The target was phosphoglycerate mutase from Bacillales: MLLLILRHGQTEADILNVHEGRADYEMTETGHKQAKKMAQYISSKFNPNVVISSTMTRTKQTTEHIVKSLSTQVVYDQRLVEWNNGVLAGLKREEALKRYPMPPNGRPLTEAIEEGESELAFRHRVEEAIYEILEQYKDSDQILIVSHGGTISHLLNILLGYSITGGMIFPTADLGLHCIEIKEDKKIVRFLNYSLERFQ

The starting binder had the sequence: SVQDFFGDLLKALLEKFPDDYGIFLELDLDDDKPSVELAEERYLPPDFPFSEEEIEEYRSFVKSFLKEHGRESLYR

In silico complex, binder last:
Amino acid sequence: MLLLILRHGQTEADILNVHEGRADYEMTETGHKQAKKMAQYISSKFNPNVVISSTMTRTKQTTEHIVKSLSTQVVYDQRLVEWNNGVLAGLKREEALKRYPMPPNGRPLTEAIEEGESELAFRHRVEEAIYEILEQYKDSDQILIVSHGGTISHLLNILLGYSITGGMIFPTADLGLHCIEIKEDKKIVRFLNYSLERFQ
Amino acid sequence: SVQDFFGDLLKALLEKFPDDYGIFLELDLDDDKPSVELAEERYLPPDFPFSEEEIEEYRSFVKSFLKEHGRESLYR
């Protein structure tokens, strides 16, 4: 099985320099253009049997471009949405730093930001999603997941077997694509964070 | 463990190379026969944008990292 993991394209939050997370901004014209190019690439190299997308607008818009080139089933999964950043959602980054500064030693894994979710709760829902997806689609040749930077970092840590304290932050560019091959219990990284911006 | 070592290698690559470089290593996480090699061309884009010099710098960094950690046998 090939597991493809894709981040949505550039959004208006990037232009406005605001915290995005659960703030449901749309993709920019640039984001739509890059999503069309990534859709062409995916259809030329891969053949996903199912596309599983986060329910946020920016991932739905990305998924719409992907499925135009593919006659593939689309499933939406709320557990694939971005970190619930609570009070940060929609704030300008300068304002957020003043009002909600990061604690000196970081936030404990069990502590939620106000109106948000803890890192532990975030990873838990991502773990539940990926374990159930892999079981439900175990007979599929190729799965495409469309999600967000924070969620994708957790997906990669989970798939590669890193604990919440022992892993790393995996970066994903706008429309960055990861490829993991799963054969029974064996996992093979094929590539991480392929981005058309680098490749023009 | 080999898994922890691959985590250290990935962190080192992310620190050494630009964020938009990507990671073009195949990492086989099999507990019995783990391995590291350059990504297969069939998964790479048609217009692979890295020069021979960039590819060699990447390869040399990986080989040196494996040697420094006594893991040269992982490279395929």

All structures and changes in binding described here were computed predictions, not measurements.

The first step, Asp28→Trp, replaced a residue of the binder's first strand that formed a salt bridge with target Lys186 and lay against Ile188. The variant ranked about level with the parent, meaning the best design so far, and was not kept. Tryptophan still touched target Ile188 but could not form the salt bridge, suggesting that this charge pair was dispensable.

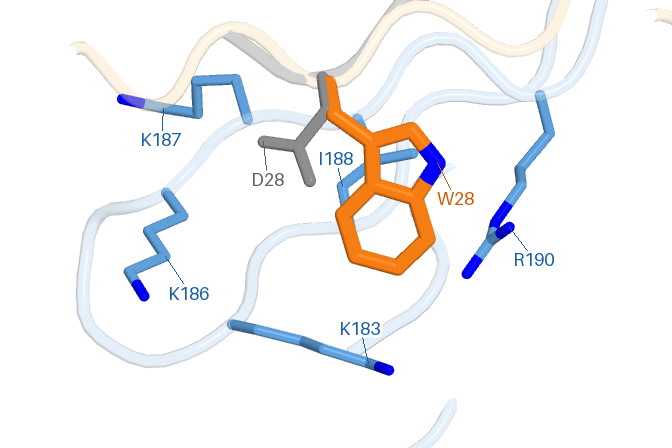
Asp28→Trp, with the old side chain in gray, the new one in orange and target residues, including Lys186 and Ile188, in blue. Dashes in these pictures mark polar contacts in a single prediction; the text goes by what most predictions agree on, which may be fewer bonds.

Leu27→Val/Tyr43→Ile came next. On the binder's strand, Leu27 touched target Val189 and shared a backbone hydrogen bond with it; in the second helix, Tyr43 bonded through its backbone to target Tyr41 and rested against Phe46, Arg190 and Phe191. Predicted affinity fell. Val27 preserved the leucine's contacts, whereas Ile43 reached only target Arg190, so lost aromatic packing was the likelier cause, although neither swap was tested alone.

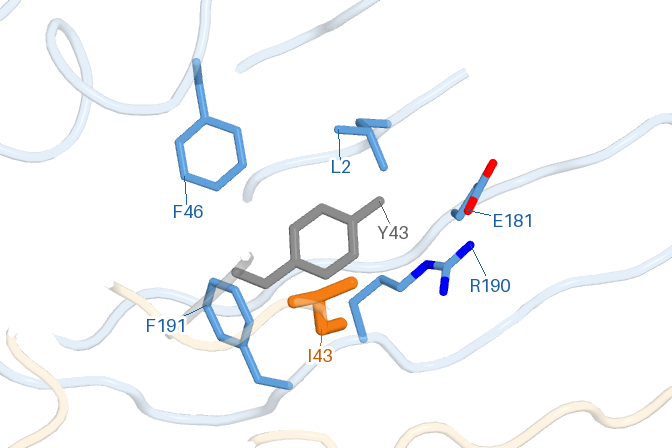
Tyr43→Ile beside target Phe46, Arg190 and Phe191.

Asp47→Val altered a binder loop residue that only grazed target Phe199. The ranking was essentially unchanged, and the parent stayed. Valine made no lasting contact with the target, so the position was probably too peripheral in this design for its charge to matter.

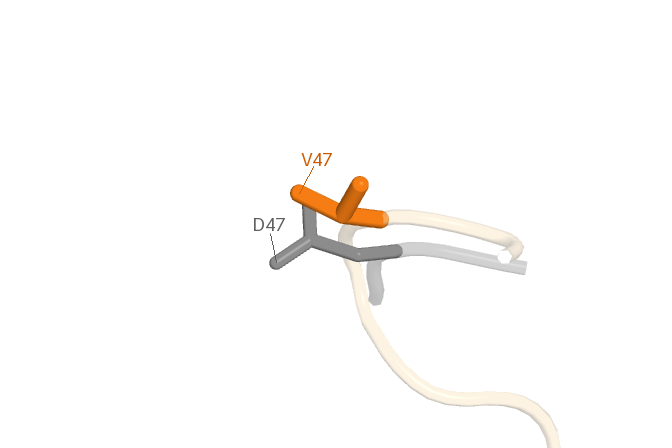
Asp47→Val, with no target residue near enough to be drawn.

Leu10→Tyr/Phe24→Met changed a leucine in the binder's first helix, which sat against target Met168 and Phe170, and a loop residue without a stable target partner. The result was a poorer predicted binder. Tyr10 kept both neighbours and added target Leu192, Met24 remained unengaged, and binder Leu27 lost its packing against target Val189. A larger, more polar side chain may have fitted the hydrophobic patch badly, but an effect of Met24 could not be excluded.

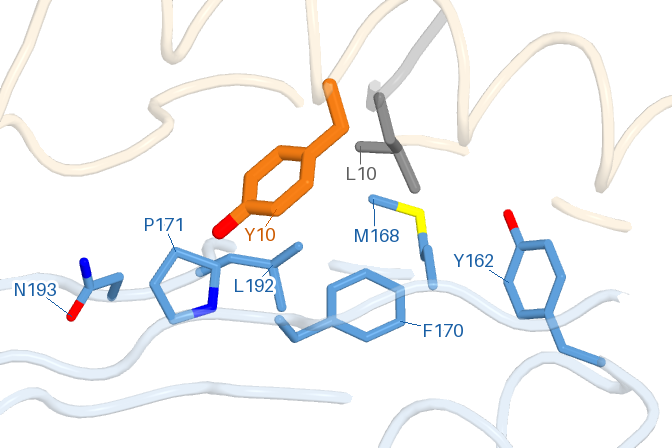
Leu10→Tyr among target Met168, Phe170 and Leu192.

In Leu27→Asp/Leu29→Ile, both binder leucines had been paired with the target backbone: Leu27 with Val189, which it also packed against, and Leu29, in the following loop, with Lys187, while touching target Leu160. This variant ranked worse. Asp27 held the backbone bond but lost the packing, and Ile29 no longer engaged the target steadily. A carboxylate suits a valine neighbour poorly, and isoleucine's branching near the backbone may have disturbed the pairing; either could have contributed.

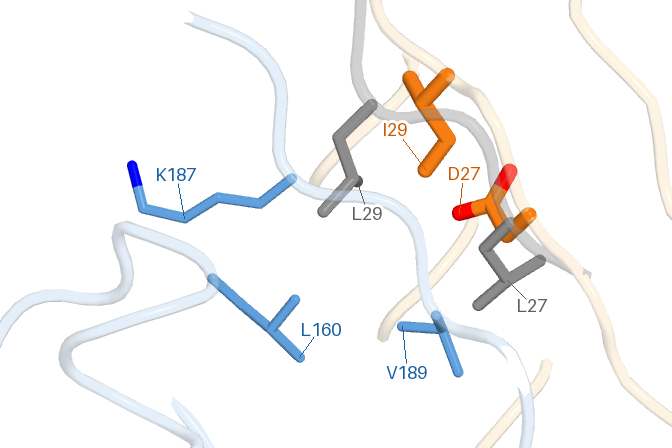
Leu27→Asp/Leu29→Ile with target Leu160, Lys187 and Val189.

The step Gln3→Tyr/Lys11→Tyr involved the binder's first helix. Gln3 had hydrogen-bonded to the backbone of target Leu160 and Gly161 and contacted Tyr162, while Lys11 leaned on target Met168. Predicted affinity held roughly steady, and neither swap was retained. Tyr3 gave up the glutamine's side-chain bonds and lay against target Leu160, while Tyr11 kept the Met168 contact and bonded to the backbone of target Gly167. Gains and losses may have cancelled.

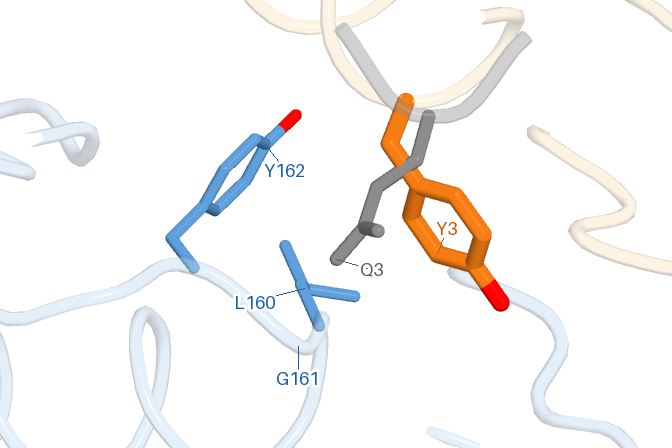
Gln3→Tyr next to target Leu160, Gly161 and Tyr162.

Leu10→Lys changed only the binder leucine that rested on target Met168 and Phe170. The variant ranked far worse than the parent. No bound arrangement could be modelled with confidence, so its contacts could not be read. The likely cost was that of placing a charge, which needs water or a polar partner, against a hydrophobic surface.

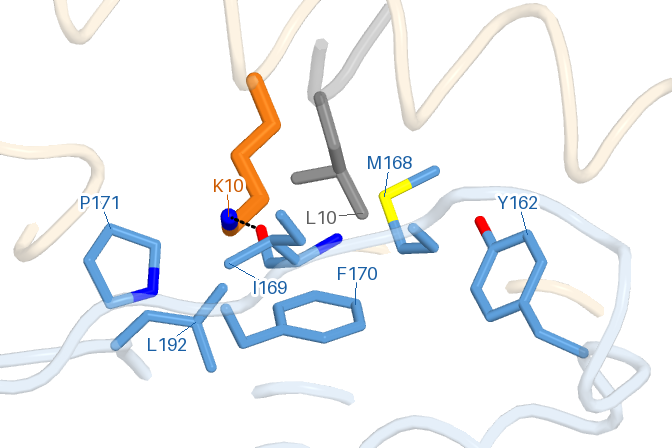
Leu10→Lys with target Met168, Phe170 and Leu192.

Leu25→Ile/Pro49→Asp combined a swap on the binder's strand, where Leu25 brushed target Val189 and Arg190, with one in a loop, where Pro49 lay on target Phe199. It ranked about the same and was set aside. Both new residues made only glancing contact, but binder Phe48 now settled against target Phe199, perhaps compensating for the proline.

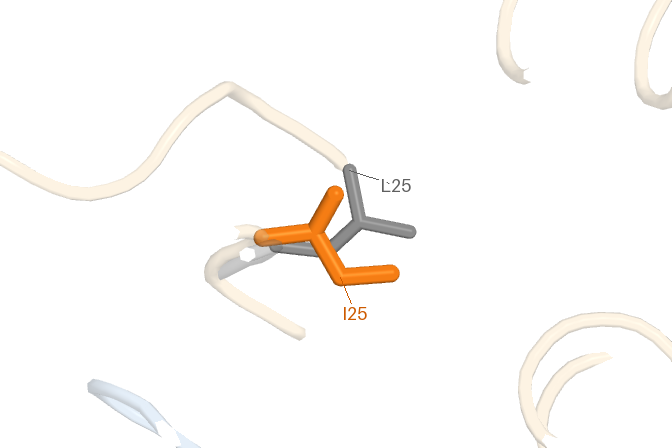
Leu25→Ile, with no target residue within drawing distance.

Tyr43→Phe/Phe50→Pro removed the hydroxyl from the binder ring that met target Phe46, Arg190 and Phe191, and replaced a loop residue that lay against target Arg198. Predicted affinity rose, and this design became the parent. Phe43 kept the tyrosine's contacts, while Pro50 had no persistent partner. Elsewhere, binder Asp20 gained a salt bridge to target Arg198 and binder Tyr21 engaged target Pro171, although binder Asp19, Ile23 and Leu44 lost interactions. Proline may have reshaped the loop or freed the arginine, but this step alone could not separate the swaps.

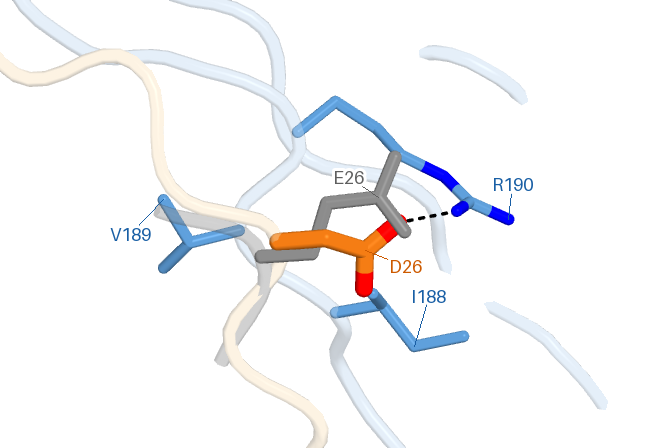
Glu26→Asp beside target Ile188, Val189 and Arg190.



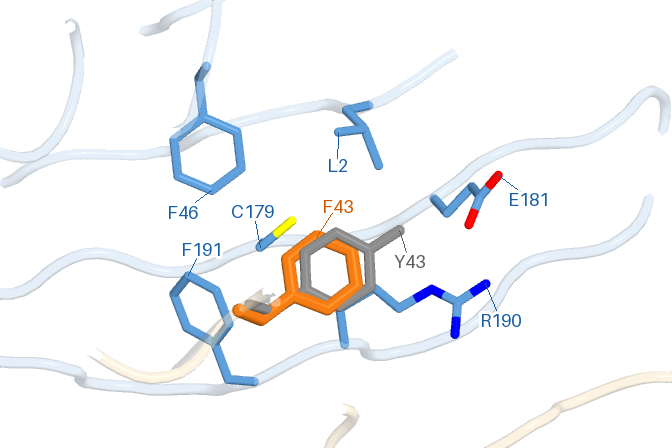
Tyr43→Phe against target Phe46, Arg190 and Phe191.

Immediately before that step, Glu26→Asp had been tried on the starting design, shortening the binder strand residue that lay against target Arg190 and formed a salt bridge with it. The ranking had hardly moved, and the swap was not kept. Aspartate preserved both interactions, suggesting that either acid could reach the arginine.

On the parent carrying Phe43 and Pro50, Leu25→Ile/Phe48→Tyr changed the binder strand residue that skimmed target Val189, Arg190 and Phe191, and the loop ring resting on target Phe199. The pair ranked worse. Ile25 remained marginal, while Tyr48 left Phe199 and only grazed target Leu196 and Arg198; binder Asp20 also lost its salt bridge. Since Ile25 had been tolerated earlier, suspicion fell on the added hydroxyl, though the backgrounds differed.

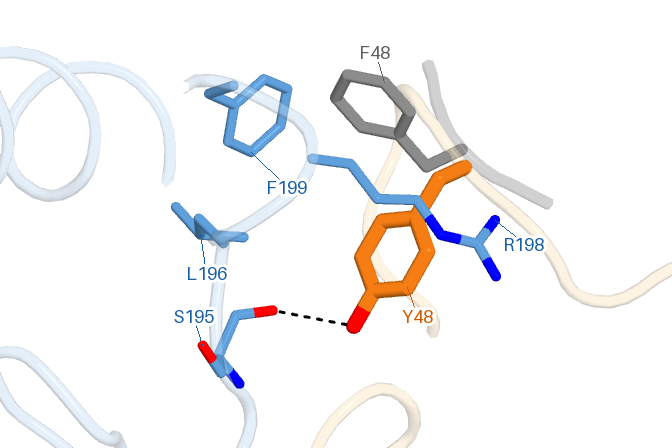
Phe48→Tyr near target Leu196, Arg198 and Phe199.

Phe43→Tyr restored the hydroxyl to the binder ring lying against target Phe46, Arg190 and Phe191. Predicted affinity was about the same, so Phe43 stayed. Tyrosine kept that packing and added a backbone hydrogen bond to target Tyr194. With the two rings apparently interchangeable, the earlier gain was best attributed to Phe50→Pro.

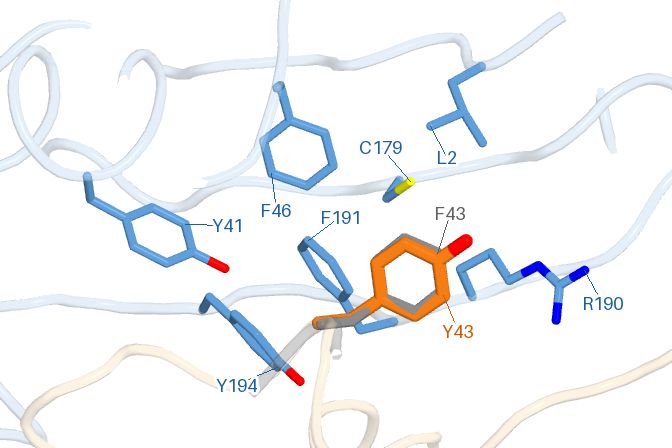
Phe43→Tyr among target Tyr41, Phe46, Phe191 and Tyr194.

In Phe6→Trp/Asp30→Trp, the binder's helical Phe6 had made only slight contact with target Tyr162, and its loop residue Asp30 had formed a salt bridge with target Lys186. This was a poorer predicted binder. Trp6 stayed peripheral, Trp30 lay along target Lys186 and Lys187 without a charge pair, and binder Ile23 lost its backbone bond to target Leu192. The added bulk apparently did not repay the lost polar interactions.

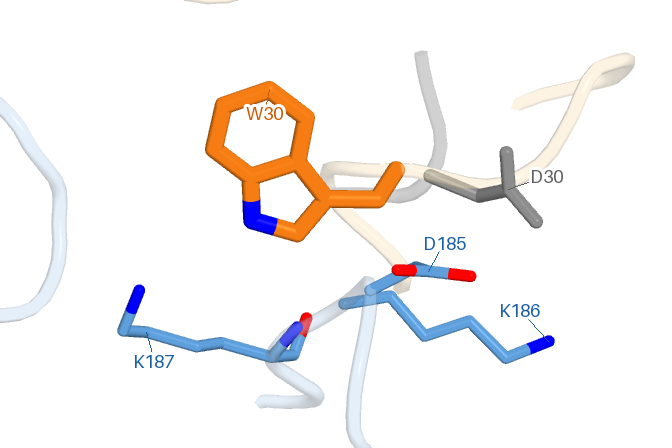
Asp30→Trp beside target Asp185, Lys186 and Lys187.

Ile23→Ala trimmed a binder loop residue that paired with the backbone of target Leu192 and touched Tyr194 and Phe199. The variant ranked higher and was carried forward as the parent. Alanine retained the backbone bond and the contact with target Tyr194, but no longer reached Phe199. The contacts did not explain the gain; possibly a smaller side chain let the loop sit with less strain.

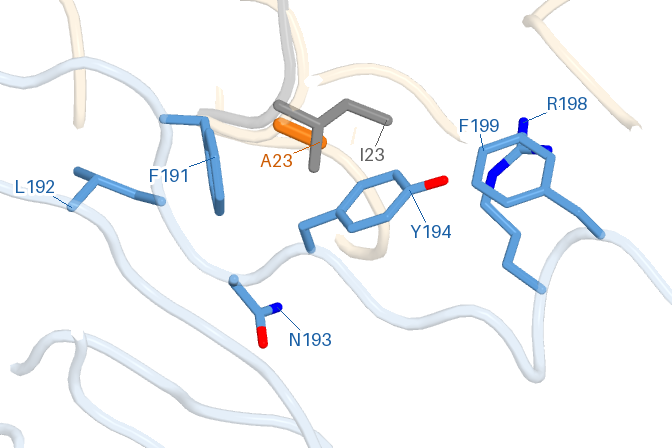
Ile23→Ala with target Leu192, Tyr194 and Phe199.

Gly7→Ile/Lys11→Val returned to the binder's first helix, where the backbone of Gly7 bonded to target Tyr162 and Lys11 touched target Met168. It ranked alongside the parent and was not adopted. Ile7 exchanged the hydrogen bond for packing against target Tyr162, Gly167 and Met168, and Val11 kept the Met168 contact. The extra hydrophobic surface may merely have offset the lost bond.

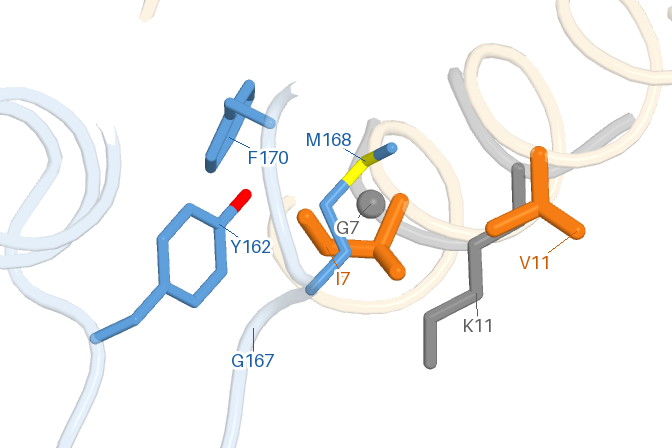
Gly7→Ile/Lys11→Val facing target Tyr162, Gly167 and Met168.

Glu26→Gln/Leu27→Arg altered adjacent binder strand residues, the first salt-bridged to target Arg190 and the second bonded to and packed against target Val189. Predicted affinity fell sharply. Both new residues only skimmed the target, and the salt bridge and backbone bond disappeared. Removing an acid while adding a positive charge near target Arg190 probably loosened the strand, although the share of each swap was unknown.

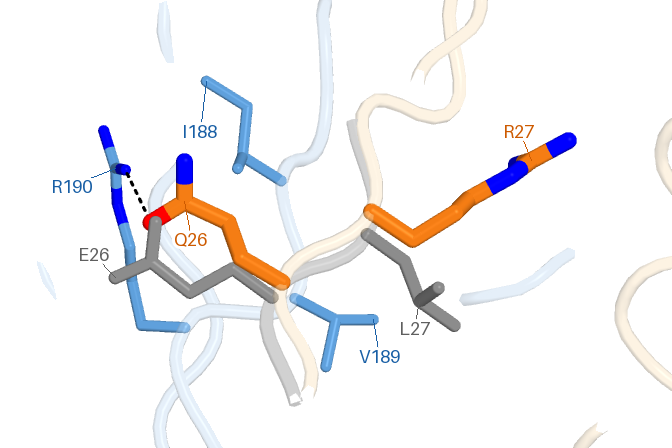
Glu26→Gln/Leu27→Arg opposite target Ile188, Val189 and Arg190.

Asp19→Glu/Pro45→Glu lengthened a binder loop residue that brushed target Asn193 and replaced a second-helix proline lying on target Tyr194 and Phe199. The design was a better predicted binder and became the parent. Glu19 reached target Phe199, while Glu45 hydrogen-bonded to target Tyr41 and Tyr194 and formed a salt bridge with target Lys45. Binder Arg42, previously close to the like charge of target Arg190, now bonded to its backbone and lay against target Phe191 and Tyr194. This polar network plausibly helped, though neither swap was isolated.

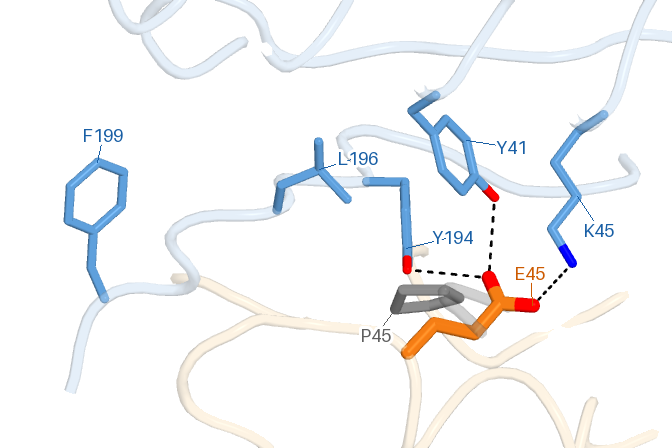
Pro45→Glu among target Tyr41, Lys45 and Tyr194.

Glu26→Met replaced the binder acid paired with target Arg190 by an uncharged side chain of similar length. It ranked lower than the parent. Methionine lay against target Ile188 and Arg190 without a salt bridge, and binder Arg42 lost its bond to the Arg190 backbone. Together with the tolerance of aspartate, this suggested that negative charge mattered more here than added packing.

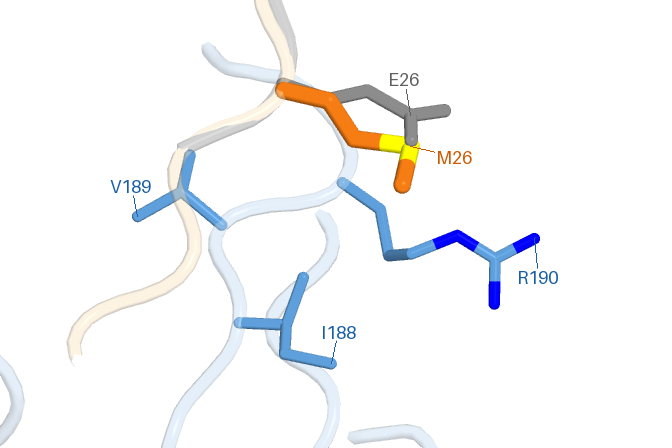
Glu26→Met alongside target Ile188, Val189 and Arg190.

The best design overall carried Asp19→Glu/Ile23→Ala/Tyr43→Phe/Pro45→Glu/Phe50→Pro. It ranked far better than the starting binder, and its interface was modelled with confidence. Its sequence was: SVQDFFGDLLKALLEKFPEDYGAFLELDLDDDKPSVELAEERFLEPDFPPSEEEIEEYRSFVKSFLKEHGRESLYR

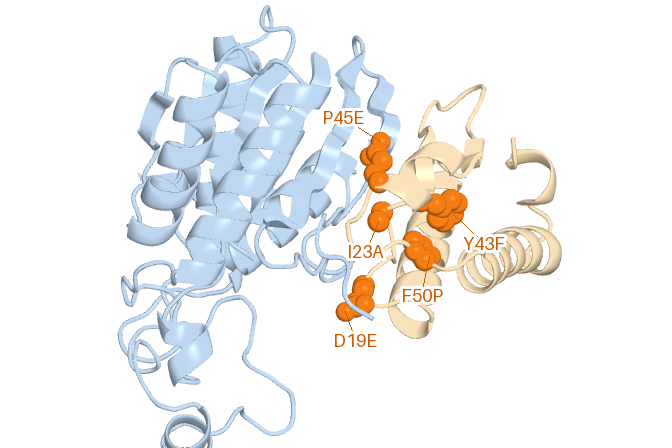
The whole final complex, with the target in pale blue, the binder in pale orange and side chains that differ from the start as orange spheres.

Taken together, the predictions favored a binder that paired its backbone with target Lys187, Val189 and Leu192, here through binder residues 29, 27, 23 and 22. Along this stretch they favored an acid at binder position 26 facing target Arg190, a hydrophobic residue such as leucine at 27, and small alanine over isoleucine at 23. Leucine at binder position 10 best suited the hydrophobic patch around target Met168.

Around that core, the preferred design placed acids opposite the target's basic residues: binder Glu45 against target Lys45 and the nearby tyrosines, Asp20 and Glu54 against target Arg198, and Asp30 against target Lys186. Proline was favored at binder position 50, and either phenylalanine or tyrosine served at 43, although that ring was not among the final model's main contacts. The predictions argued most strongly against positive charge at binder position 10, or at 27 combined with loss of the acid at 26. Variants with aspartate at 27, isoleucine at 43, tyrosine at 10 or 48, or tryptophan at 30 also ranked lower, though each carried a second swap.